Tuning an antibody Fv against a DUF1508 protein

The target was a DUF1508 domain-containing protein from Bacteroidota.

Target sequence: MAKFVISKRTNGEFQFSLKDDSGKILLGSEGYTTHAAVKNGVESVKKNALIEAHIEKKESSNGKFFFNVKASNGQVVATSHLHDTDAHRAEIIEAIKEAEHAPVEDETV

Starting antibody Fv: VH: EVTLKESGPALVKPTQTLTLTCTFSGFSLTTPGLLVGWIRQPPGKALEWLANITSKDIKVYNPSLKNRLTISKDTSKNQVVLTMTNMDPVDTATYYCARITEEKLDVWGQGTMVTVSS VL: DIQMTQSPSSLSASVGDRVTITCLASEDIDFSLAWYQQKPGKAPKLLIYAADTLESGVPSRFSGSGSGTDYTLTISSLQPEDFATYYCQQVFRLPLTFGGGTKVEIK

Folding the sequences together gives this model.
Amino acid sequence: MAKFVISKRTNGEFQFSLKDDSGKILLGSEGYTTHAAVKNGVESVKKNALIEAHIEKKESSNGKFFFNVKASNGQVVATSHLHDTDAHRAEIIEAIKEAEHAPVEDETV
Amino acid sequence: EVTLKESGPALVKPTQTLTLTCTFSGFSLTTPGLLVGWIRQPPGKALEWLANITSKDIKVYNPSLKNRLTISKDTSKNQVVLTMTNMDPVDTATYYCARITEEKLDVWGQGTMVTVSS
Amino acid sequence: DIQMTQSPSSLSASVGDRVTITCLASEDIDFSLAWYQQKPGKAPKLLIYAADTLESGVPSRFSGSGSGTDYTLTISSLQPEDFATYYCQQVFRLPLTFGGGTKVEIK
């Protein structure tokens, strides 16, 4: 079962990760200045990960594959790891649909 | 050229408070995304992170030492100050300050050896 | 807290050897890994950040690789000035943590 983990970055800003049941990171967030904002970001991923139109597939300059999860306003709320193949990226896009029901582990409290 | 230099006492008695000053040049702690922090290394042992301070005065501490550490800055003097209370012989170490970004500790001071002994 | 485990703790090598040092994180750190070199009595020096990005001025014989929890520092042809202790460090989340170090000694 996938889970969200809220933690703090080097600069003290809040971030979240979505991890699979083996602990591998599926998605990471940018930094948030408030605890309320990072919690809203988690809820945004839960909603938008189910919406195909809000999954933005991309390639890095080195030819690796990744994707963004975007909110309705177009803002990127989470980004996947780089993947070697389009197929591996597709597997992760399917896996993050479990985010809707994923529990939240908050390591900042 | 970016440099950092630690200053403070070489010898501290148990229970005393240690105050270390990091004086840096070649950058200002006003640039977003830059931090200054402290790391220590007991003789012959691994590095241990202590604390960071950001340009926006956000302060973060190693939770194992949180009640003993205070970090502050004086931007006009290009200084960052660390205090550590209730010193013990196990705190004997070389103390470094460093410039920090989200991804790396890119410039380190030369370090200052602090011995805690009666 | 994220524990960083380096292996080996020490190794002996000759000039010209290829040296490989590994760093295991107790959880996925998303490429947020740096490598430092430290010589006796000196401050650590940054070699690599973001797992595989060489810091400016660092010789190209140093390289980094890895993902998830498993990371590697490689020195392709060991030079006399490379005999030192090497540390990995995660910068993914607080508290920041370092590996225990790998001492590279002359054979």
């Amino acid at each position: 079962m996938a889970k969200f983990v809220i933690s703090k970055r080097t600069n003290g800003e809040f971030q979240f990760s979505l991890k699979d049941d083996s602990g591998k990171i599926l998605l990471g967030s940018e930094g948030y200045t408030t605890h309320a904002a990072v919690k809203n970001g988690v809820e945004s991923v839960k909603k938008n990960a189910l919406i195909e139109a809000h999954i933005e597939k991309k390639e890095s300059s080195n030819g690796k594959f990744f994707f963004n999860v975007k909110a309705s306003n177009g803002q990127v709320v989470a980004t996947s790891h780089l993947h070697d193949t389009d197929a591996h990226r597709a597997e992760i896009i399917e896996a993050i649909k479990e985010a809707e029901h994923a529990p939240v582990e908050d390591e900042t409290v | 050229e970016v440099t950092l230099k630690e200053s403070g006492p070489a010898l501290v008695k148990p229970t005393q408070t240690l105050t270390l000053t990091c004086t840096f040049s070649g950058f200002s702690l006003t640039t977003p995304g830059l931090l200054v922090g402290w790391i220590r290394q007991p003789p012959g042992k691994a590095l241990e992170w202590l604390a960071n301070i950001t340009s926006k005065d956000i302060k973060v501490y190693n939770p194992s030492l949180k009640n003993r550490l205070t970090i502050s800055k004086d931007t006009s003097k290009n200084q960052v100050v660390l205090t550590m209370t209730n010193m013990d012989p196990v705190d004997t170490a070389t103390y470094y300050c460093a410039r920090i970004t989200e991804e790396k500790l890119d410039v380190w001071g030369q370090g200052t050896m602090v011995t805690v002994s009666s | 807290d994220i524990q960083m485990t380096q292996s080996p703790s020490s190794l002996s090598a000759s000039v010209g050897d290829r040296v490989t040092i590994t760093c295991l994180a107790s959880e996925d750190i998303d490429f947020s890994l740096a490598w430092y070199q430290q010589k006796p009595g000196k401050a650590p020096k940054l070699l690599i950040y973001a797992a595989d990005t060489l810091e400016s001025g660092v010789p190209s014989r140093f390289s980094g690789s890895g993902s998830g929890t498993d990371y590697t520092l490689t020195i392709s042809s060991l030079q006399p000035e490379d005999f030192a202790t090497y540390y990995c460090q995660q910068v993914f989340r607080l508290p920041l943590t370092f590996g225990g170090g790998t001492k590279v000694e002359i054979k």

All structures and binding outcomes described here were predicted by computer, and none was measured in an experiment.

The first mutant put tryptophan in place of H:Leu35 in CDR-H1 (H: and L: mark the binder's heavy and light chains, each numbered sequentially, and target residues have no prefix). Predicted affinity fell sharply. The leucine had rested against the target's Asn11, whereas the mutant could not be placed reliably on the target. The bulky indole may have lacked room beside that loop.

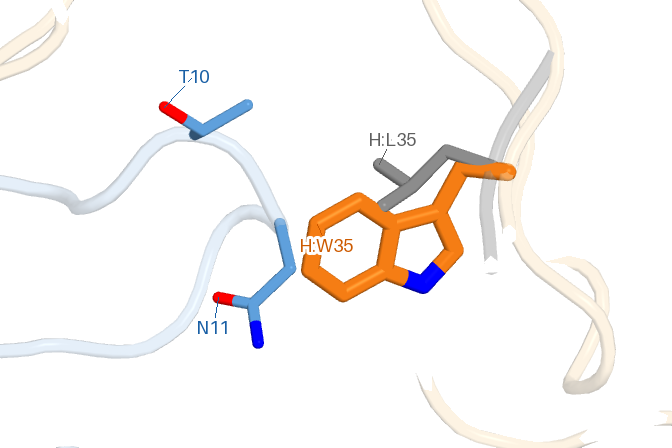
Tryptophan in place of H:Leu35, overlaid on the earlier pose near Thr10 and Asn11, with the old side chain gray, the new one orange and target residues blue. The close-ups each come from a single predicted structure, whose polar contacts are dashed; the text counts only contacts that most of the models share.

Next came leucine in place of L:Val91 in CDR-L3. This mutant was expected to be a stronger binder and became the best design so far. Both residues hydrogen-bonded to Thr10 through their backbone, so the contacts did not explain the gain.

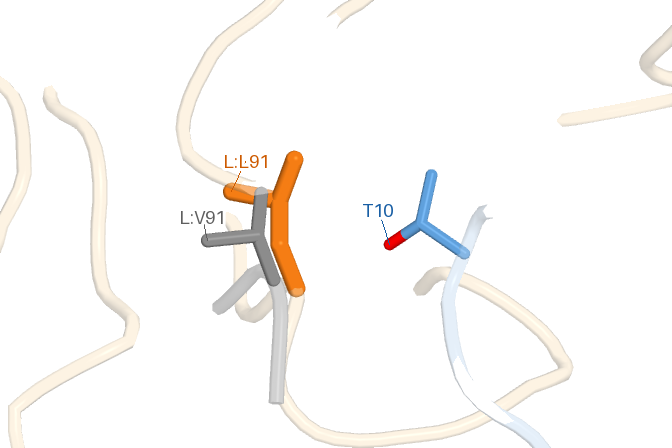
Leucine in place of L:Val91, beside the target's Thr10.

With phenylalanine in place of L:Asp30 in CDR-L1, predicted affinity fell, and the mutant was set aside. The aspartate had touched and hydrogen-bonded to His81, while the ring spread across Ile25, Gly28, Ser80 and His81. Nearby, L:Phe31 gained contact with Leu82, and L:Glu27 no longer sat close to the like-charged Glu107. These apparent benefits perhaps failed to repay the lost hydrogen bond.

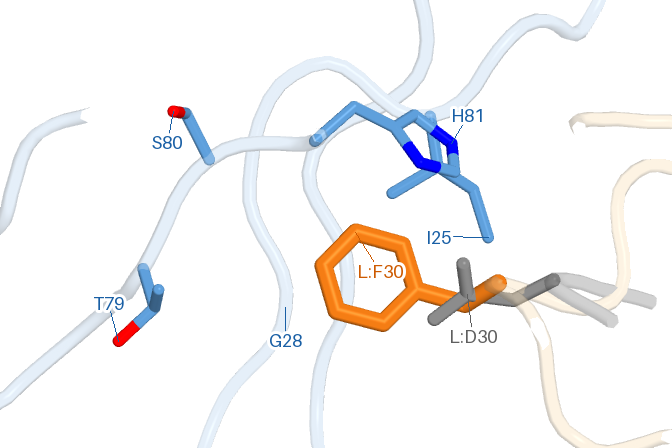
Phenylalanine in place of L:Asp30, among Ile25, Gly28, Ser80 and His81.

The following mutant combined threonine in place of H:Glu102, phenylalanine in place of L:Asp30 and lysine in place of L:Arg93. Predicted affinity rose, and all three were carried forward. In CDR-H3, the glutamate had only grazed Arg9 and Thr10, whereas the shorter threonine settled against Asn11. The phenylalanine covered the same patch as before, and in CDR-L3 the lysine preserved arginine's contact with Ser7 and salt bridge to Glu107. Since phenylalanine alone had hurt, one or both of its companions probably made the difference, though their effects could not be separated.

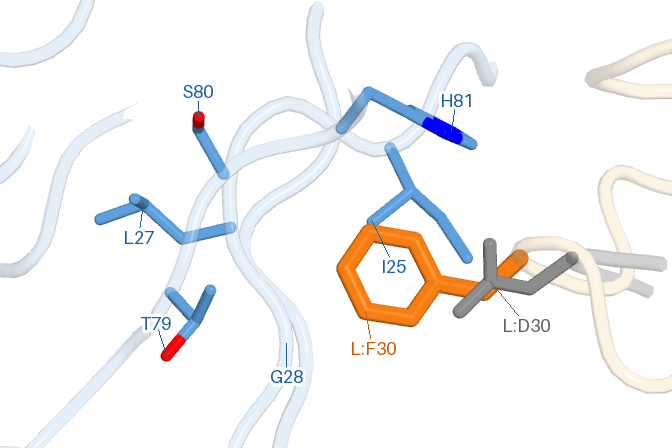
Phenylalanine in place of L:Asp30, with Ile25, Leu27, Gly28, Ser80 and His81.

Alanine in place of H:Thr101, lysine in place of L:Leu91 and tyrosine in place of L:Leu96 were tried together. The result was expected to be a much weaker binder than the best design so far, and no dependable complex emerged. All three original residues had met Thr10: H:Thr101 faintly, L:Leu91 through its backbone and L:Leu96 by packing. A new charge and a large ring may have been more than that small area could accommodate.

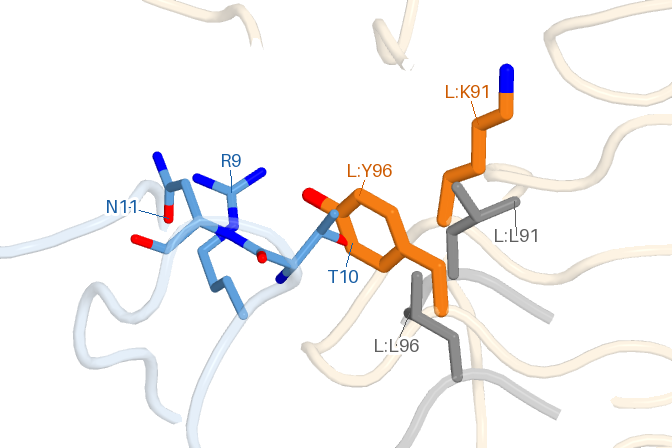
Tyrosine in place of L:Leu96 and lysine in place of L:Leu91, overlaid on the earlier pose near Arg9, Thr10 and Asn11.

Another mutant carried lysine in place of H:Ile58, isoleucine in place of H:Leu105 and serine in place of L:Leu91. Its predicted affinity fell steeply, and its position on the target was uncertain. H:Ile58 had only brushed Asn11 and Gly12, and H:Leu105 had made no lasting target contact. Serine could in principle keep the backbone bond to Thr10, so lost hydrophobic support for CDR-L3 was one possible cause, but no substitution could be singled out.

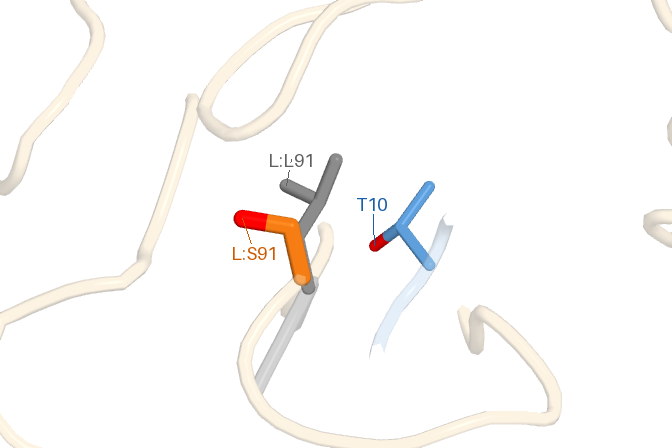
Serine in place of L:Leu91, overlaid on the earlier pose beside Thr10.

Glycine in place of H:Leu35, phenylalanine in place of L:Asp28 and asparagine in place of L:Phe92 together brought a large fall in predicted affinity. Previously, H:Leu35 had leaned on Asn11, L:Asp28 had hydrogen-bonded to His81 and the Ile25 backbone, and L:Phe92 had lain against Gln15 and Ile25. The mutant gave no trustworthy bound structure, plausibly because it gave up packing and polar contacts at once.

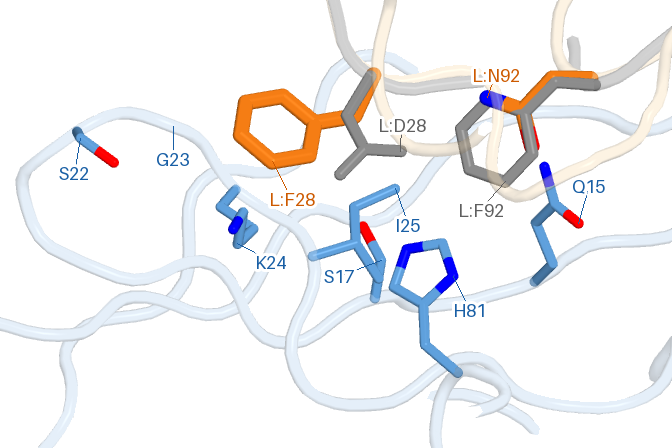
Phenylalanine in place of L:Asp28 and asparagine in place of L:Phe92, overlaid on the earlier pose near Gln15, Ile25 and His81.

With isoleucine in place of H:Thr102, tyrosine in place of L:Phe30 and asparagine in place of L:Leu96, the Fv was expected to be a far weaker binder. The replaced residues had packed against Asn11, the patch around His81, and Thr10, respectively. The new arrangement was too uncertain to read, although making the two light-chain side chains more polar could have spoiled their fit.

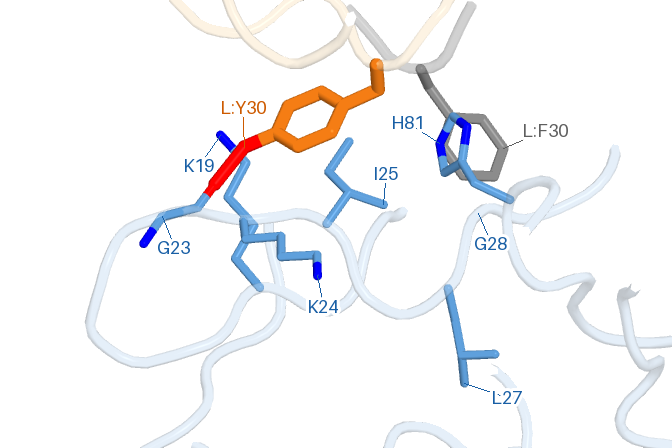
Tyrosine in place of L:Phe30, near Ile25, Leu27, Gly28 and His81.

Asparagine in place of L:Lys93 was then tested alone, and predicted affinity fell a long way. Lysine had lain along Ser7 and formed a salt bridge with Glu107. The shorter, neutral asparagine hydrogen-bonded to Ser7 and Gln15 instead, which apparently could not make up for the charge pair that both lysine and arginine had supplied.

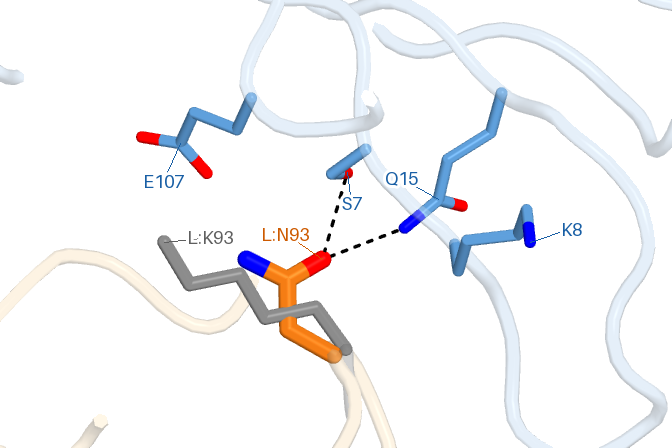
Asparagine in place of L:Lys93, with Ser7, Lys8, Gln15 and Glu107.

One position earlier, asparagine in place of L:Phe92 gave what was expected to be a much weaker binder. The residue's backbone hydrogen bond to Gln15 survived, but its packing against Gln15 and Ile25 disappeared. This suggested that the ring's broad nonpolar surface mattered in its own right.

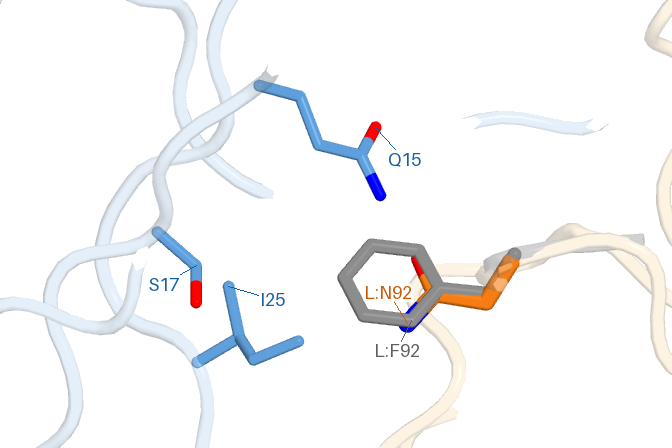
Asparagine in place of L:Phe92, beside Gln15, Ser17 and Ile25.

When phenylalanine went in place of L:Leu91, predicted affinity fell heavily. The ring pressed against Thr10, but the backbone hydrogen bond to that residue was lost, as was the contact between H:Thr102 and Asn11. Given that leucine had improved on valine, the position seemed to have a size limit, beyond which the side chain disturbed the seating of the target's loop.

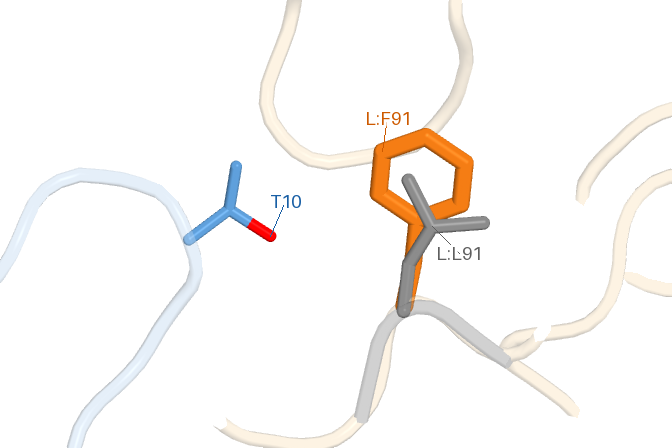
Phenylalanine in place of L:Leu91, next to Thr10.

The next mutant had isoleucine in place of L:Asp28 and tyrosine in place of both L:Phe92 and L:Leu94. It was expected to bind far more weakly, and its binding geometry remained unresolved. Isoleucine could not reproduce aspartate's side-chain hydrogen bonds, and tyrosine added a hydroxyl to the ring that had touched Ile25. L:Leu94 had fitted along Lys8, Arg9 and Thr10 while pairing backbone to backbone with Lys8, an arrangement a larger ring might upset. Any of these could have contributed.

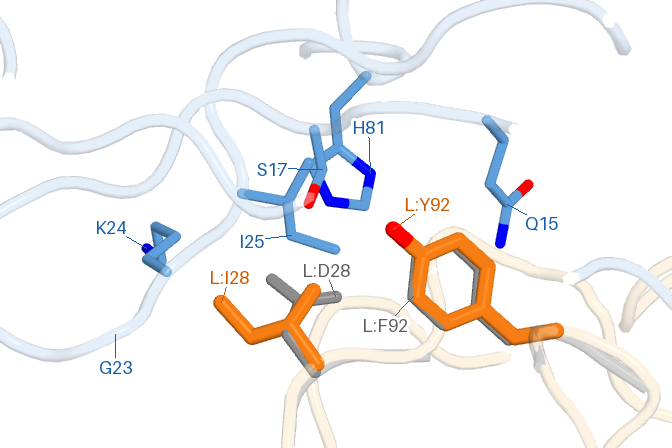
Tyrosine in place of L:Phe92 and isoleucine in place of L:Asp28, overlaid on the earlier pose near Gln15, Ile25 and His81.

Valine in place of H:Ile58 in CDR-H2 left predicted affinity essentially unchanged, and isoleucine stayed. Both side chains merely skimmed Asn11 and Gly12, so trimming one carbon at this edge of the interface probably removed little that was useful.

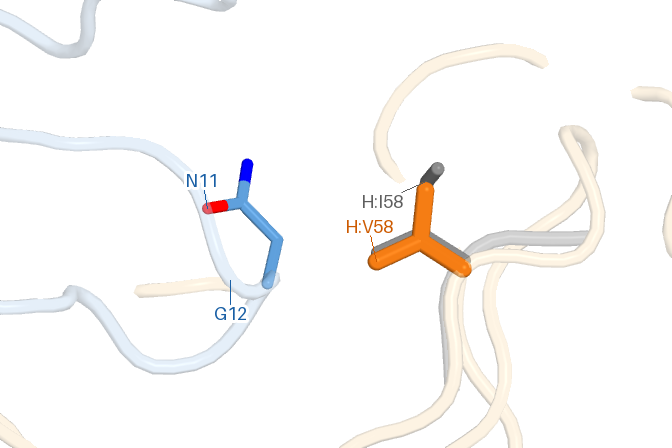
Valine in place of H:Ile58, near Asn11 and Gly12.

Glutamine in place of both H:Thr102 and L:Leu94 came with serine in place of L:Asp52. This mutant was expected to be a weaker binder. H:Gln102 exchanged contact with Asn11 for packing against Arg9 and a hydrogen bond to the Thr10 backbone. L:Gln94 held on to Lys8 and bonded to the Arg9 backbone, but lost leucine's packing against Arg9 and Thr10. Neither residue at the CDR-L2 position touched the target steadily. Elsewhere, H:Asn52 lost its bond to the Thr10 backbone and H:Thr54 its contact with Asn11, so the new polar contacts seemed to come at the expense of the existing fit.

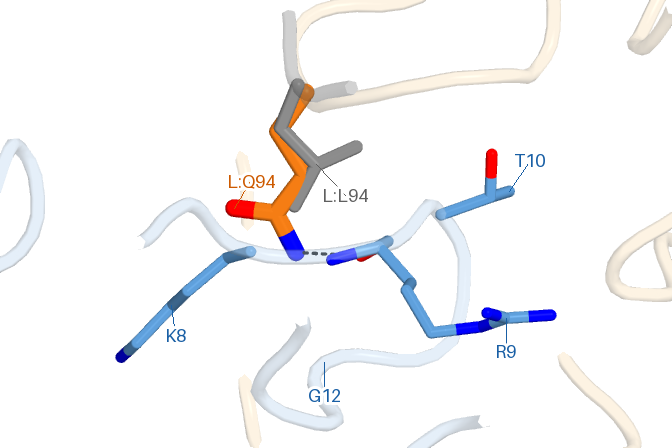
Glutamine in place of L:Leu94, with Lys8, Arg9, Thr10 and Gly12.

For proline in place of H:Thr101, methionine in place of L:Phe92 and histidine in place of L:Leu94, predicted affinity fell sharply. No convincing complex was found. H:Thr101 had scarcely reached Thr10, but proline could have reshaped CDR-H3, while the other substitutions altered the side chains that had covered Gln15, Ile25 and the stretch from Lys8 to Thr10.

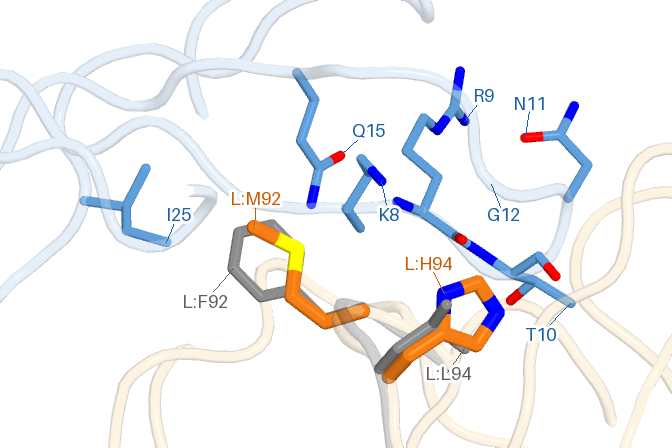
Methionine in place of L:Phe92 and histidine in place of L:Leu94, overlaid on the earlier pose near Lys8, Arg9, Thr10, Gln15 and Ile25.

Tryptophan in place of L:Lys93 was expected to make a much weaker binder, and the model could not settle on how it bound. A rigid, uncharged indole could not form lysine's salt bridge to Glu107 and may also have crowded Ser7. Together with the asparagine mutant, this pointed to a need for positive charge here.

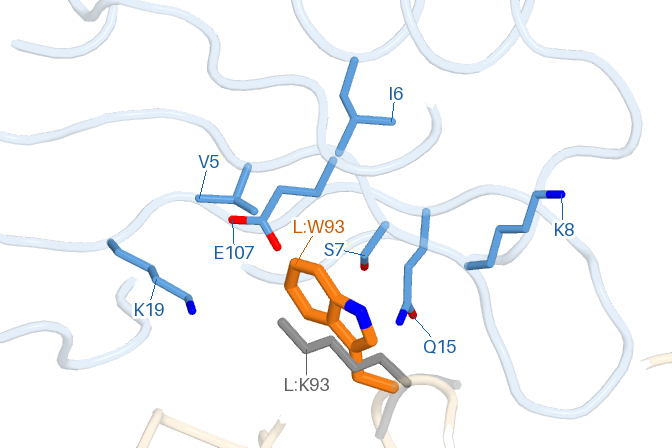
Tryptophan in place of L:Lys93, near Ser7, Lys8, Gln15 and Glu107.

A further mutant joined glutamine in place of H:Ile58, valine in place of L:Asp28 and tyrosine in place of L:Phe92. Predicted affinity fell far below that of the best design so far, with no reliable structure to inspect. H:Ile58 had been peripheral, so the likelier causes were the loss of aspartate's bonds to Ile25 and His81 or the hydroxyl added near Gln15 and Ile25. Neither was tested alone.

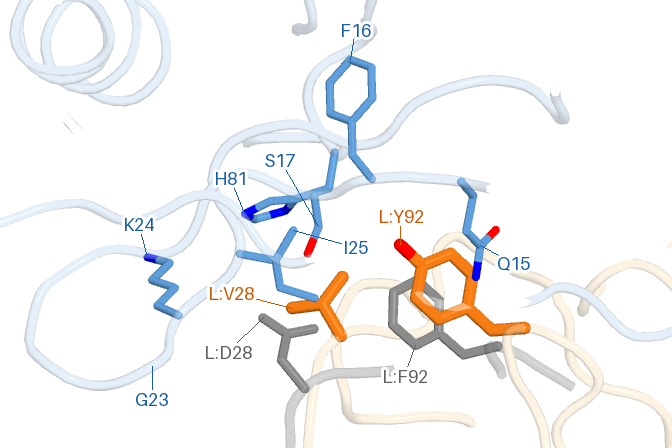
Tyrosine in place of L:Phe92 and valine in place of L:Asp28, with Gln15, Ser17, Ile25 and His81.

With glutamate in place of L:Phe31 in CDR-L1, predicted affinity rose, and the substitution was kept. Phenylalanine had rested on Leu82, whereas glutamate lay against His81 and hydrogen-bonded to it. A carboxylate is a good acceptor for a histidine ring, and this one may have restored the kind of interaction once supplied by L:Asp30 while letting L:Phe30 keep its packing.

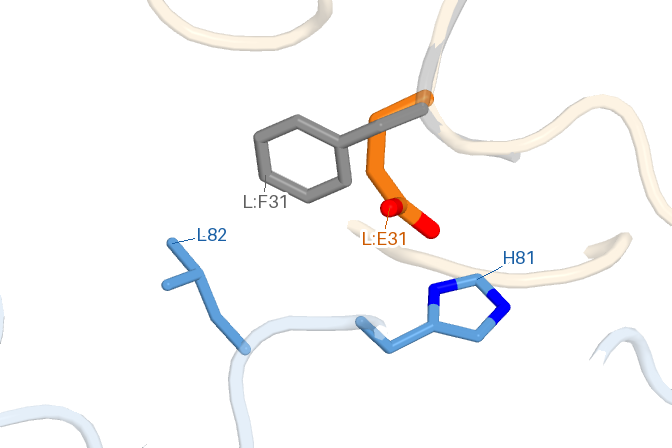
Glutamate in place of L:Phe31, beside His81 and Leu82.

That mutant was the best design overall, carrying H:Thr102, L:Phe30, L:Glu31, L:Leu91 and L:Lys93 as its changes from the start. Its interface was modelled with confidence, and it was expected to be a far stronger binder than the starting Fv.

Final sequence: VH: EVTLKESGPALVKPTQTLTLTCTFSGFSLTTPGLLVGWIRQPPGKALEWLANITSKDIKVYNPSLKNRLTISKDTSKNQVVLTMTNMDPVDTATYYCARITTEKLDVWGQGTMVTVSS VL: DIQMTQSPSSLSASVGDRVTITCLASEDIFESLAWYQQKPGKAPKLLIYAADTLESGVPSRFSGSGSGTDYTLTISSLQPEDFATYYCQQLFKLPLTFGGGTKVEIK

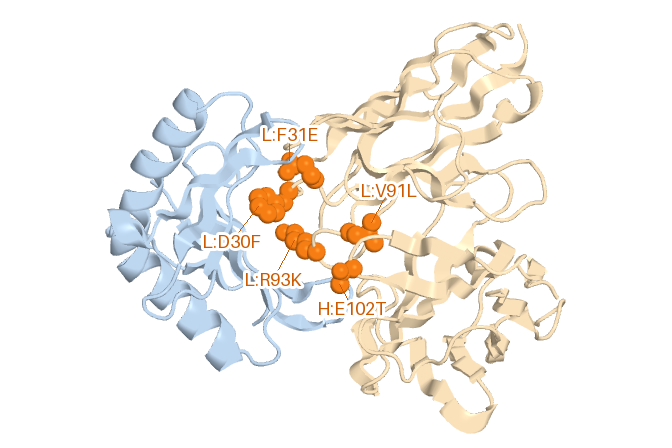
The whole final complex, with the target pale blue, the binder pale orange and the side chains that differ from the start as orange spheres.

Against this target, the predictions favored an interface built around CDR-L3. They preferred leucine at L:91 over valine or phenylalanine, with its backbone bonded to Thr10. They also favored phenylalanine at L:92 to cover Gln15 and Ile25, and a long, positively charged side chain at L:93 to reach Glu107. Leucines at L:94 and L:96 suited the stretch from Lys8 to Thr10, although replacements there were only tried in combination.

In CDR-L1, the favored pattern mixed acids with a ring: L:Glu27 paired with Lys19, L:Asp28 and L:Glu31 bonded to His81, and L:Phe30 supplied packing, though it had been unfavorable when introduced alone. On the heavy chain, the modestly sized H:Leu35, H:Asn52, H:Thr54 and H:Thr102 held the loop at Thr10 and Asn11, while the peripheral H:58 tolerated valine. The predictions argued against large aromatics around that loop, against removing the charge at L:93, and against trading the nonpolar packing of CDR-L3 for polar side chains.